# Editing a minibinder against a glyoxalase-like domain

The target is a glyoxalase-like domain-containing protein from Actinomycetota, and the sequence used here may be just one domain of it. The binding site spans several strands and their neighbouring loops, with a mix of aromatic, aliphatic and charged side chains.

Target sequence: MGIQLQNVVIDAADAGKLAGFWAAATGWEAADWSSAEEAVVRNPDGGPHLYFMRVPEARAGKNRVHLDVGPAEGGSASREIERLTGLGARVLSEHESHTVLADPEGNEFCVTGERD

Starting binder, 93 residues: GKSITINKKDKIEVEYDKKENRLVIRAGKQELEITNLPGTKSLARRLLSVQKNGGKLSDVEMNEMVTGVRHSRKSDKLVITRSGDNLRIEVLQ

The two are predicted to dock like this:
Amino acid sequence: MGIQLQNVVIDAADAGKLAGFWAAATGWEAADWSSAEEAVVRNPDGGPHLYFMRVPEARAGKNRVHLDVGPAEGGSASREIERLTGLGARVLSEHESHTVLADPEGNEFCVTGERD
Amino acid sequence: GKSITINKKDKIEVEYDKKENRLVIRAGKQELEITNLPGTKSLARRLLSVQKNGGKLSDVEMNEMVTGVRHSRKSDKLVITRSGDNLRIEVLQ
Repeated sequence: MGIQLQNVVIDAADAGKLAGFWAAATGWEAADWSSAEEAVVRNPDGGPHLYFMRVPEARAGKNRVHLDVGPAEGGSASREIERLTGLGARVLSEHESHTVLADPEGNEFCVTGERD
Repeated sequence: GKSITINKKDKIEVEYDKKENRLVIRAGKQELEITNLPGTKSLARRLLSVQKNGGKLSDVEMNEMVTGVRHSRKSDKLVITRSGDNLRIEVLQ
């Protein structure tokens, strides 16, 4: 017996726009039914998917969970960070083995890998 | 209450009236009408997408519909469940 991780659910002010960022970031498909109220970015490997729900509450404090991502095989952390900031992410801090960014709604996430 | 059970092999037909927030779902000889319940618009958007994309539910779409009902601050009256290849949409009361 056990549980399966089906989705990572992310509360958002605008679910569709935030899903658009993560779809562009991952190269995954956002469902065409997505809207400001709810959205999903579909993991082509079958899950977990990124599910976005609009909530009335503003984000407060540091997130207790963050996504940890890295360049696809053959990619560069520096190039991906540059691309992600062009999509609306913001660099928060830089470390030897990873860089901490905020997505367009301020959610912290990490890009793994050394910057050049 | 009223329900529809949609198998993955069923081609669905969907009508949605924005003014009335009225959703009609047909699969085979079955029909379900949902009028102005919380979640009707969201469900309509999802089912119209299914109809547009070949009319048959995929595993991903079925799971998304079950997830969406749970996370939409849930209508007590609109229940969506999955059992294998069947999606059941039920209006309680």

The binder meets the site with two helices. From helix 1, S42, R45, R46, S49 and N53 reach the target's D32, W33, S34, E38 and Y51. From helix 2, V60, E64, T67 and H71 reach the target's W33, V40, R42, Y51 and M53.

All structures and binding changes here come from a prediction model, not from measurement. Each candidate is made by editing the best design so far and is compared with it. Edited positions always belong to the binder.

## Candidate 1

The edits are R to F at position 45, R to E at position 46 and E to K at position 64. They are predicted to impair binding severely, and the model cannot place the binder with confidence.

In the starting design, R45 hydrogen-bonds to the target's backbone at W33 and S34. The binder's R46 forms a salt bridge with target E38, and its E64 forms one with target R42. Reversing both charges would turn attraction into repulsion, a likely reason for the loss.

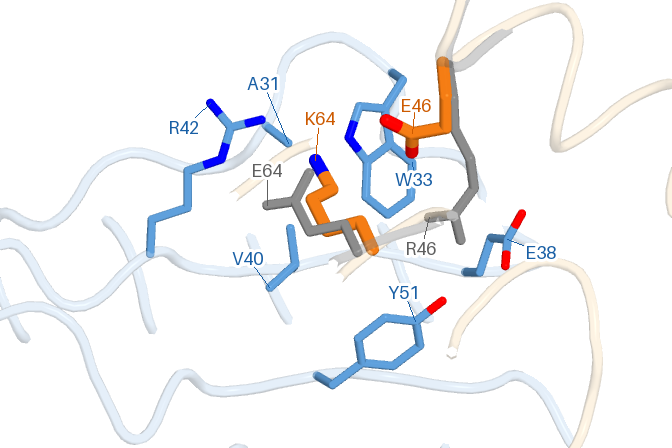
The edits at positions 46 and 64, laid onto the earlier design's pose near target W33, E38 and R42, with old side chains gray, new ones orange and target residues blue. Throughout, dashed lines are the polar contacts of just the one model drawn; the text counts only contacts that most of the models share.

## Candidate 2

This candidate changes K to S at position 29, R to M at position 46 and G to I at position 68. Predicted binding improves greatly, making it the best design so far.

Glycine 68, in helix 2, has no side chain and only grazes the target. Isoleucine there nestles against target W33, E38, Y51 and M53, plausibly filling an empty space. M46 still rests on target W33 but gives up arginine's bonds to target E38 and Y51. The binder's R45 takes over the salt bridge to target E38 and trades its bond to the target's S34 backbone for one to S35. Position 29, in a loop, has no steady contact either way. The new packing is an attractive explanation, although no edit is tested alone.

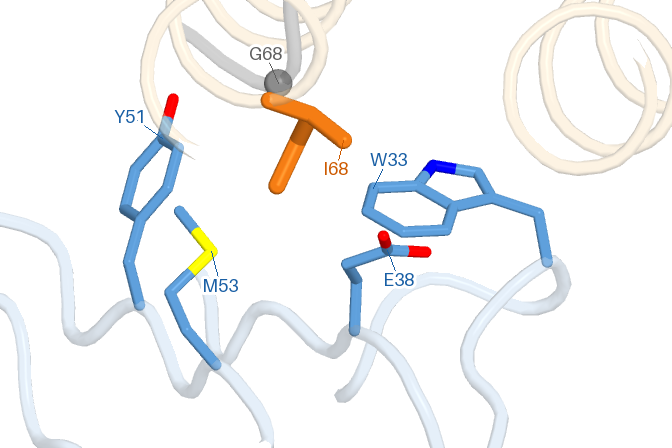
G to I at position 68, with target W33, E38, Y51 and M53.

## Candidate 3

Changing M to Q at position 46 and N to E at position 53 is predicted to impair binding sharply, leaving no reliable pose.

Both positions lie in helix 1. Glutamine puts a polar amide where methionine lies against the ring of target W33. Glutamate replaces a hydrogen-bond partner of target D32 with a like charge. Either change could be responsible.

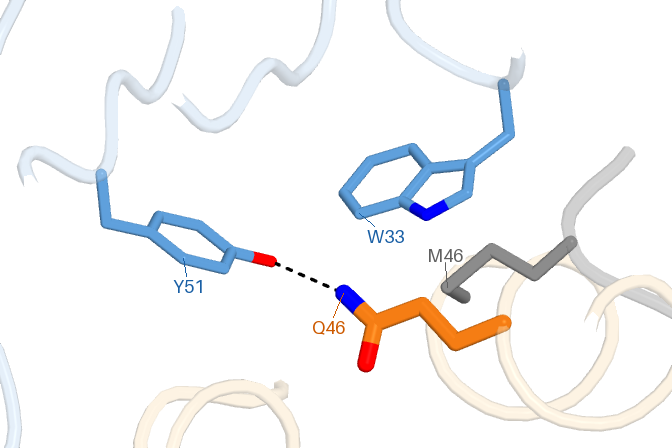
M to Q at position 46, with target W33 and Y51.

## Candidate 4

Here K goes to E at position 41, N to H at position 53 and V to S at position 69. The combination is predicted to improve binding and becomes the best design so far.

Histidine, like asparagine, can donate a hydrogen bond, and it keeps the one to target D32. Positions 41 and 69, in helices 1 and 2, have no steady contact before or after. The contacts therefore do not explain the gain.

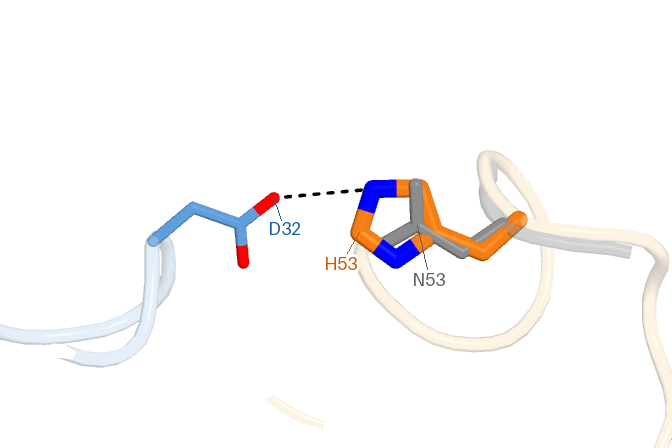
N to H at position 53, with target D32.

## Candidate 5

Two loop edits, S to D at position 72 and R to K at position 73, are predicted to impair binding.

S72 only brushes target M53, whereas aspartate brings a negative charge close to target E38. R73 lies along target V55 and pairs with target E57. Lysine pairs with target E37 instead, and the binder's K74 loses its own salt bridge to that residue. Repulsion and reshuffled charge pairs may both contribute.

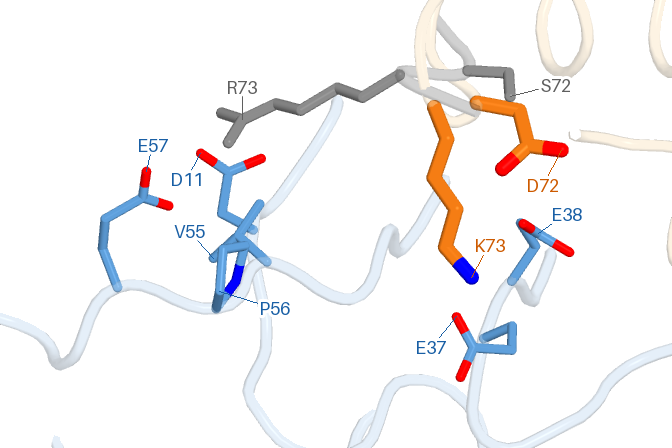
The edits at positions 72 and 73, with target E37, E38, V55 and E57.

## Candidate 6

The edits are R to Q at position 45, E to W at position 64 and T to I at position 67. Predicted binding is heavily impaired, and the binder's placement becomes uncertain.

Glutamine cannot replace R45's salt bridge to target E38. Tryptophan is bulky and uncharged where E64 hydrogen-bonds to target W33 and pairs with target R42. Isoleucine enlarges the side chain facing target Y51. Their separate effects cannot be told apart.

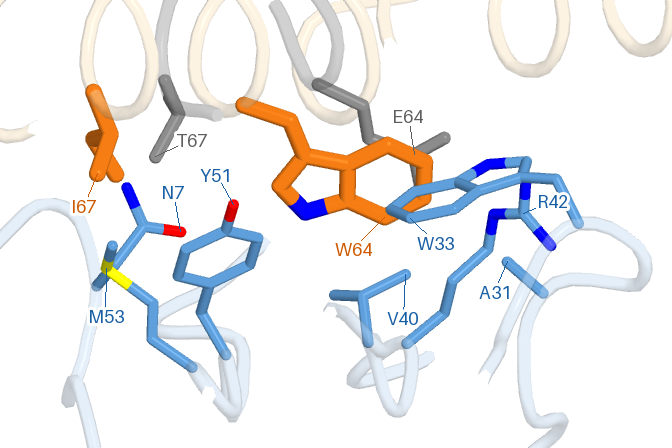
The edits at positions 64 and 67, with target W33, V40, R42 and Y51.

## Candidate 7

This candidate combines R to Q at position 45, I to V at position 68 and K to M at position 74. The model predicts that binding is greatly impaired.

Q45 hardly reaches target W33 and loses arginine's bonds to target W33, S35 and E38. The shorter V68 keeps target W33 and E38 but lets go of Y51 and M53. M74 loses lysine's salt bridges to target E37 and E38, and the binder's R73 parts from target E57. Removing positive charge opposite this acidic patch probably accounts for some of the loss.

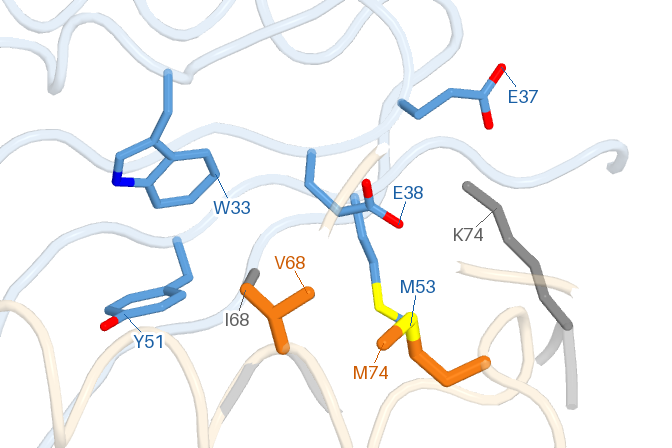
The edits at positions 68 and 74, with target W33, E37, E38, Y51 and M53.

## Candidate 8

With R to M at position 45, T to L at position 67 and H to E at position 71, predicted binding is badly impaired and no dependable pose emerges.

Methionine is long like arginine but lacks its charge and hydrogen-bond donors. On helix 2, leucine adds bulk beside target Y51, and glutamate puts a charge where histidine rests against the nonpolar target residues V9 and M53. Any of these could unsettle the fit.

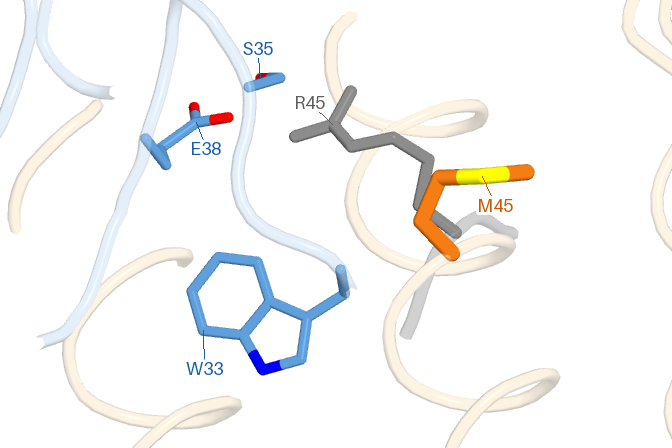
R to M at position 45, with target W33, S35 and E38.

## Candidate 9

The edits S to K at position 42 and E to W at position 64 are predicted to impair binding strongly, with no trustworthy pose.

The binder's small S42, in helix 1, hydrogen-bonds to target E38. Lysine suits that acid in charge but may be too long for the space. Tryptophan again removes the partner of target R42, so lysine cannot be judged separately.

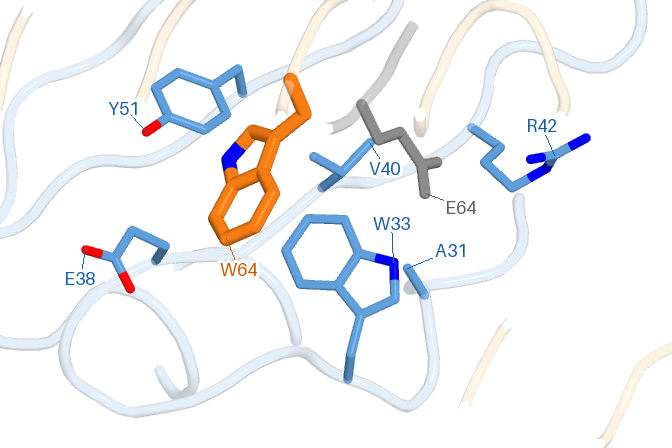
E to W at position 64, with target W33, V40, R42 and Y51.

## Candidate 10

This candidate has R to M at position 45 and E to D at position 64. A large impairment of binding is predicted.

M45 makes only glancing contact with target W33, and arginine's polar bonds are gone. The shorter D64 keeps the salt bridge to target R42, but it hydrogen-bonds to target Y51 instead of W33 and no longer reaches target V40. The binder's H53 also loses its bond to target D32. Keeping the charge at position 64 is evidently not enough in this pairing.

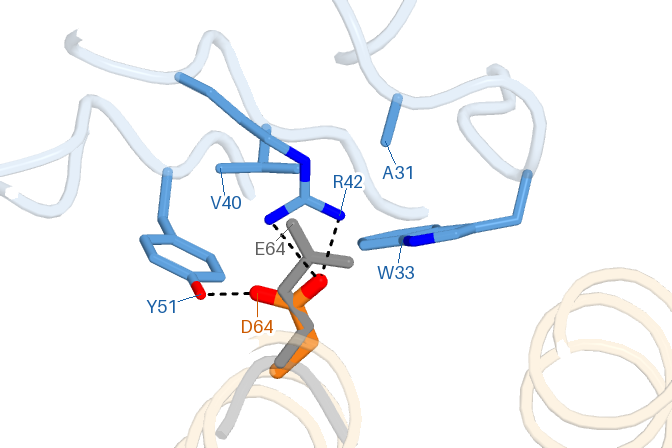
E to D at position 64, with target W33, V40, R42 and Y51.

## Candidate 11

The edits are S to H at position 49, K to Y at position 52 and K to N at position 74. They are predicted to impair binding markedly, and the model settles on no convincing pose.

S49, in helix 1, hydrogen-bonds to target D32 while tucked against target W33, where a histidine ring may not fit. Tyrosine removes a positive charge at the fringe of target D32. Asparagine cannot make K74's salt bridges to target E37 and E38. Crowding and lost charge are both plausible causes.

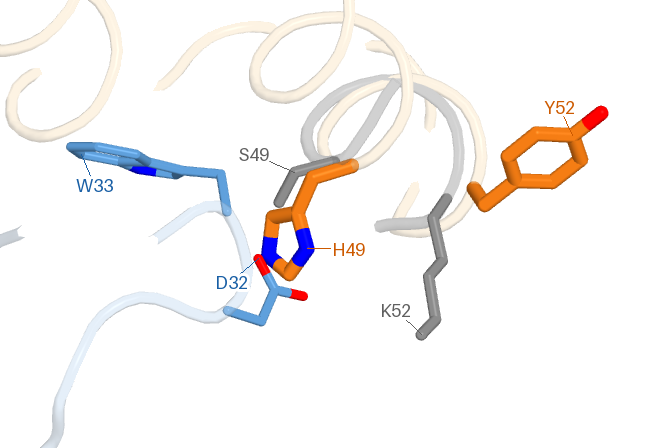
The edits at positions 49 and 52, laid onto the earlier design's pose beside target D32 and W33.

## Candidate 12

Changing M to I at position 46, E to D at position 64 and H to F at position 71 is predicted to impair binding.

I46 still leans on target W33. D64 hydrogen-bonds to target W33 and Y51 and pairs with target R42, but again misses target V40. F71 keeps target M53 and loses V9, and the bond from the binder's H53 to target D32 disappears. The drop is smaller than in candidate 10, which shares D64 but lacks R45. This hints that the arginine matters, though the other edits also differ.

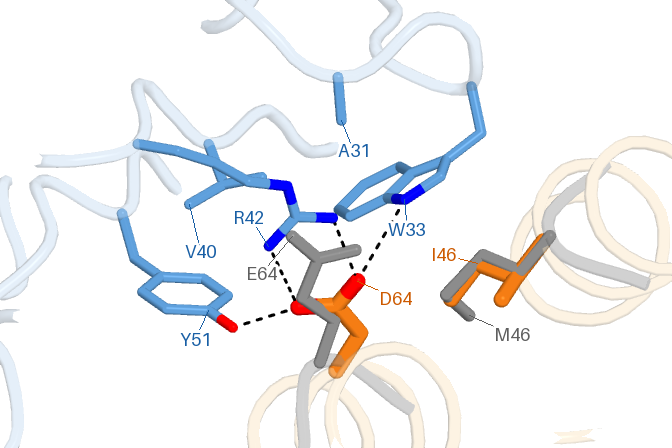
The edits at positions 46 and 64, with target W33, V40, R42 and Y51.

## Candidate 13

With T to A at position 67 and S to L at position 72, the prediction is impaired binding.

Alanine still touches target Y51, though with less surface than threonine. Leucine brings a nonpolar side chain against the charged target E38, and the binder's R73 loses its salt bridge to target E57. The added contact may be a poor trade for the lost pair.

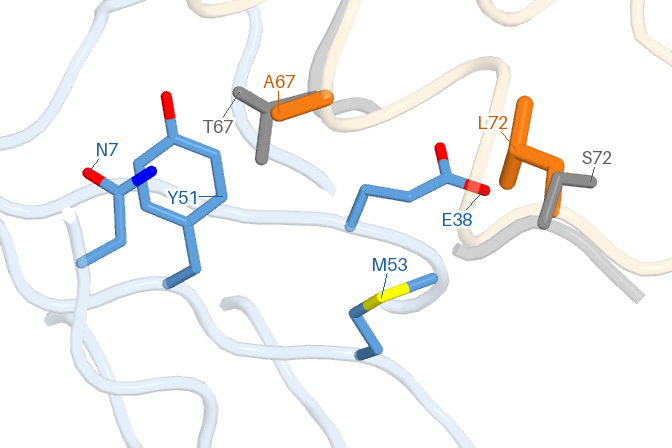
The edits at positions 67 and 72, with target E38, Y51 and M53.

## Candidate 14

The edits are M to E at position 46 and E to Q at position 64. Binding is predicted to be drastically impaired, and the pose is unreliable.

E46 puts an acid in methionine's place against target W33, close to the acidic target E38. Q64 keeps glutamate's shape but cannot form a salt bridge with target R42. Both changes seem poorly matched to their surroundings.

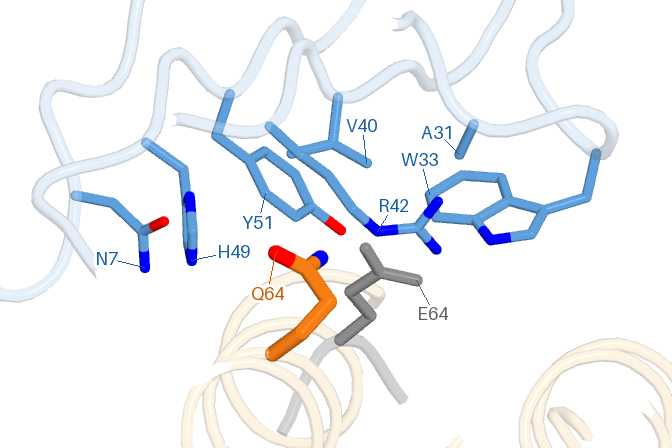
E to Q at position 64, with target W33, V40, R42 and Y51.

## Candidate 15

This candidate changes V to T at position 60 and V to R at position 79. It is predicted to improve binding and takes over as the best design so far.

T60, in helix 2, sits against target R42 just as valine does. Its hydroxyl may suit that charged neighbour, but no new hydrogen bond appears. Position 79, in a strand, has no steady contact in either form. The contacts leave this gain unexplained.

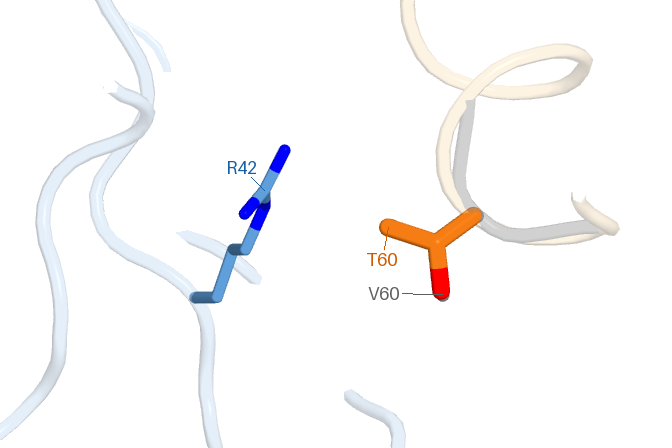
V to T at position 60, with target R42.

## Candidate 16

The edits E to A at position 64 and I to V at position 68 are predicted to impair binding.

Alanine touches only target Y51, giving up glutamate's contacts with target W33, V40 and R42. Valine keeps the neighbours that isoleucine has in this design, target W33, E38 and Y51. The binder's H53 loses its bond to target D32. The contacts point mainly to position 64, although the pose survives without its salt bridge.

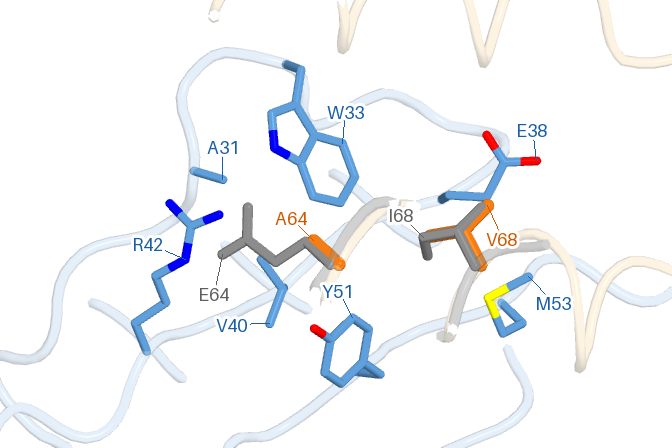
The edits at positions 64 and 68, with target W33, E38, V40, R42 and Y51.

## The final design

Candidate 15 is the best overall, carrying the edits of candidates 2, 4 and 15. Its modelled interface is confident, and it is predicted to bind far better than the starting design.

Final sequence: GKSITINKKDKIEVEYDKKENRLVIRAGSQELEITNLPGTESLARMLLSVQKHGGKLSDTEMNEMVTISRHSRKSDKLRITRSGDNLRIEVLQ

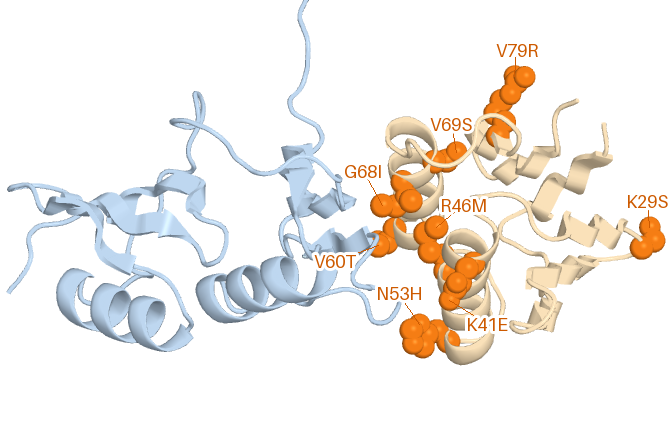
The final complex, with the target pale blue, the binder pale orange and the side chains that differ from the start as orange spheres.

## What this target wants from a binder

Because the edits come in groups, preferences at single positions are inferences. The predictions favor nonpolar cover around target W33 and Y51, supplied by the binder's M46 and I68. Beside them, they favor a modest threonine at position 67 against target Y51 and histidine at position 71 against target V9 and M53.

They also favor matched charges around that patch. The binder's R45 pairs with target E38 and hydrogen-bonds to the W33 and S35 loop, while its E64 pairs with target R42 and reaches W33 and V40. Every candidate that replaces either one is predicted to bind less well. The binder's K52, R73 and K74 meet the target's acidic D32, E57, E37 and E38. Small serines at positions 42 and 49, and histidine at position 53, add hydrogen bonds to target E38 and D32.

The predictions argue against acids at binder positions 46, 53, 71 and 72, against bulky replacements at positions 42, 49, 64 and 67, and against stripping the positive charges that face the target's acidic residues.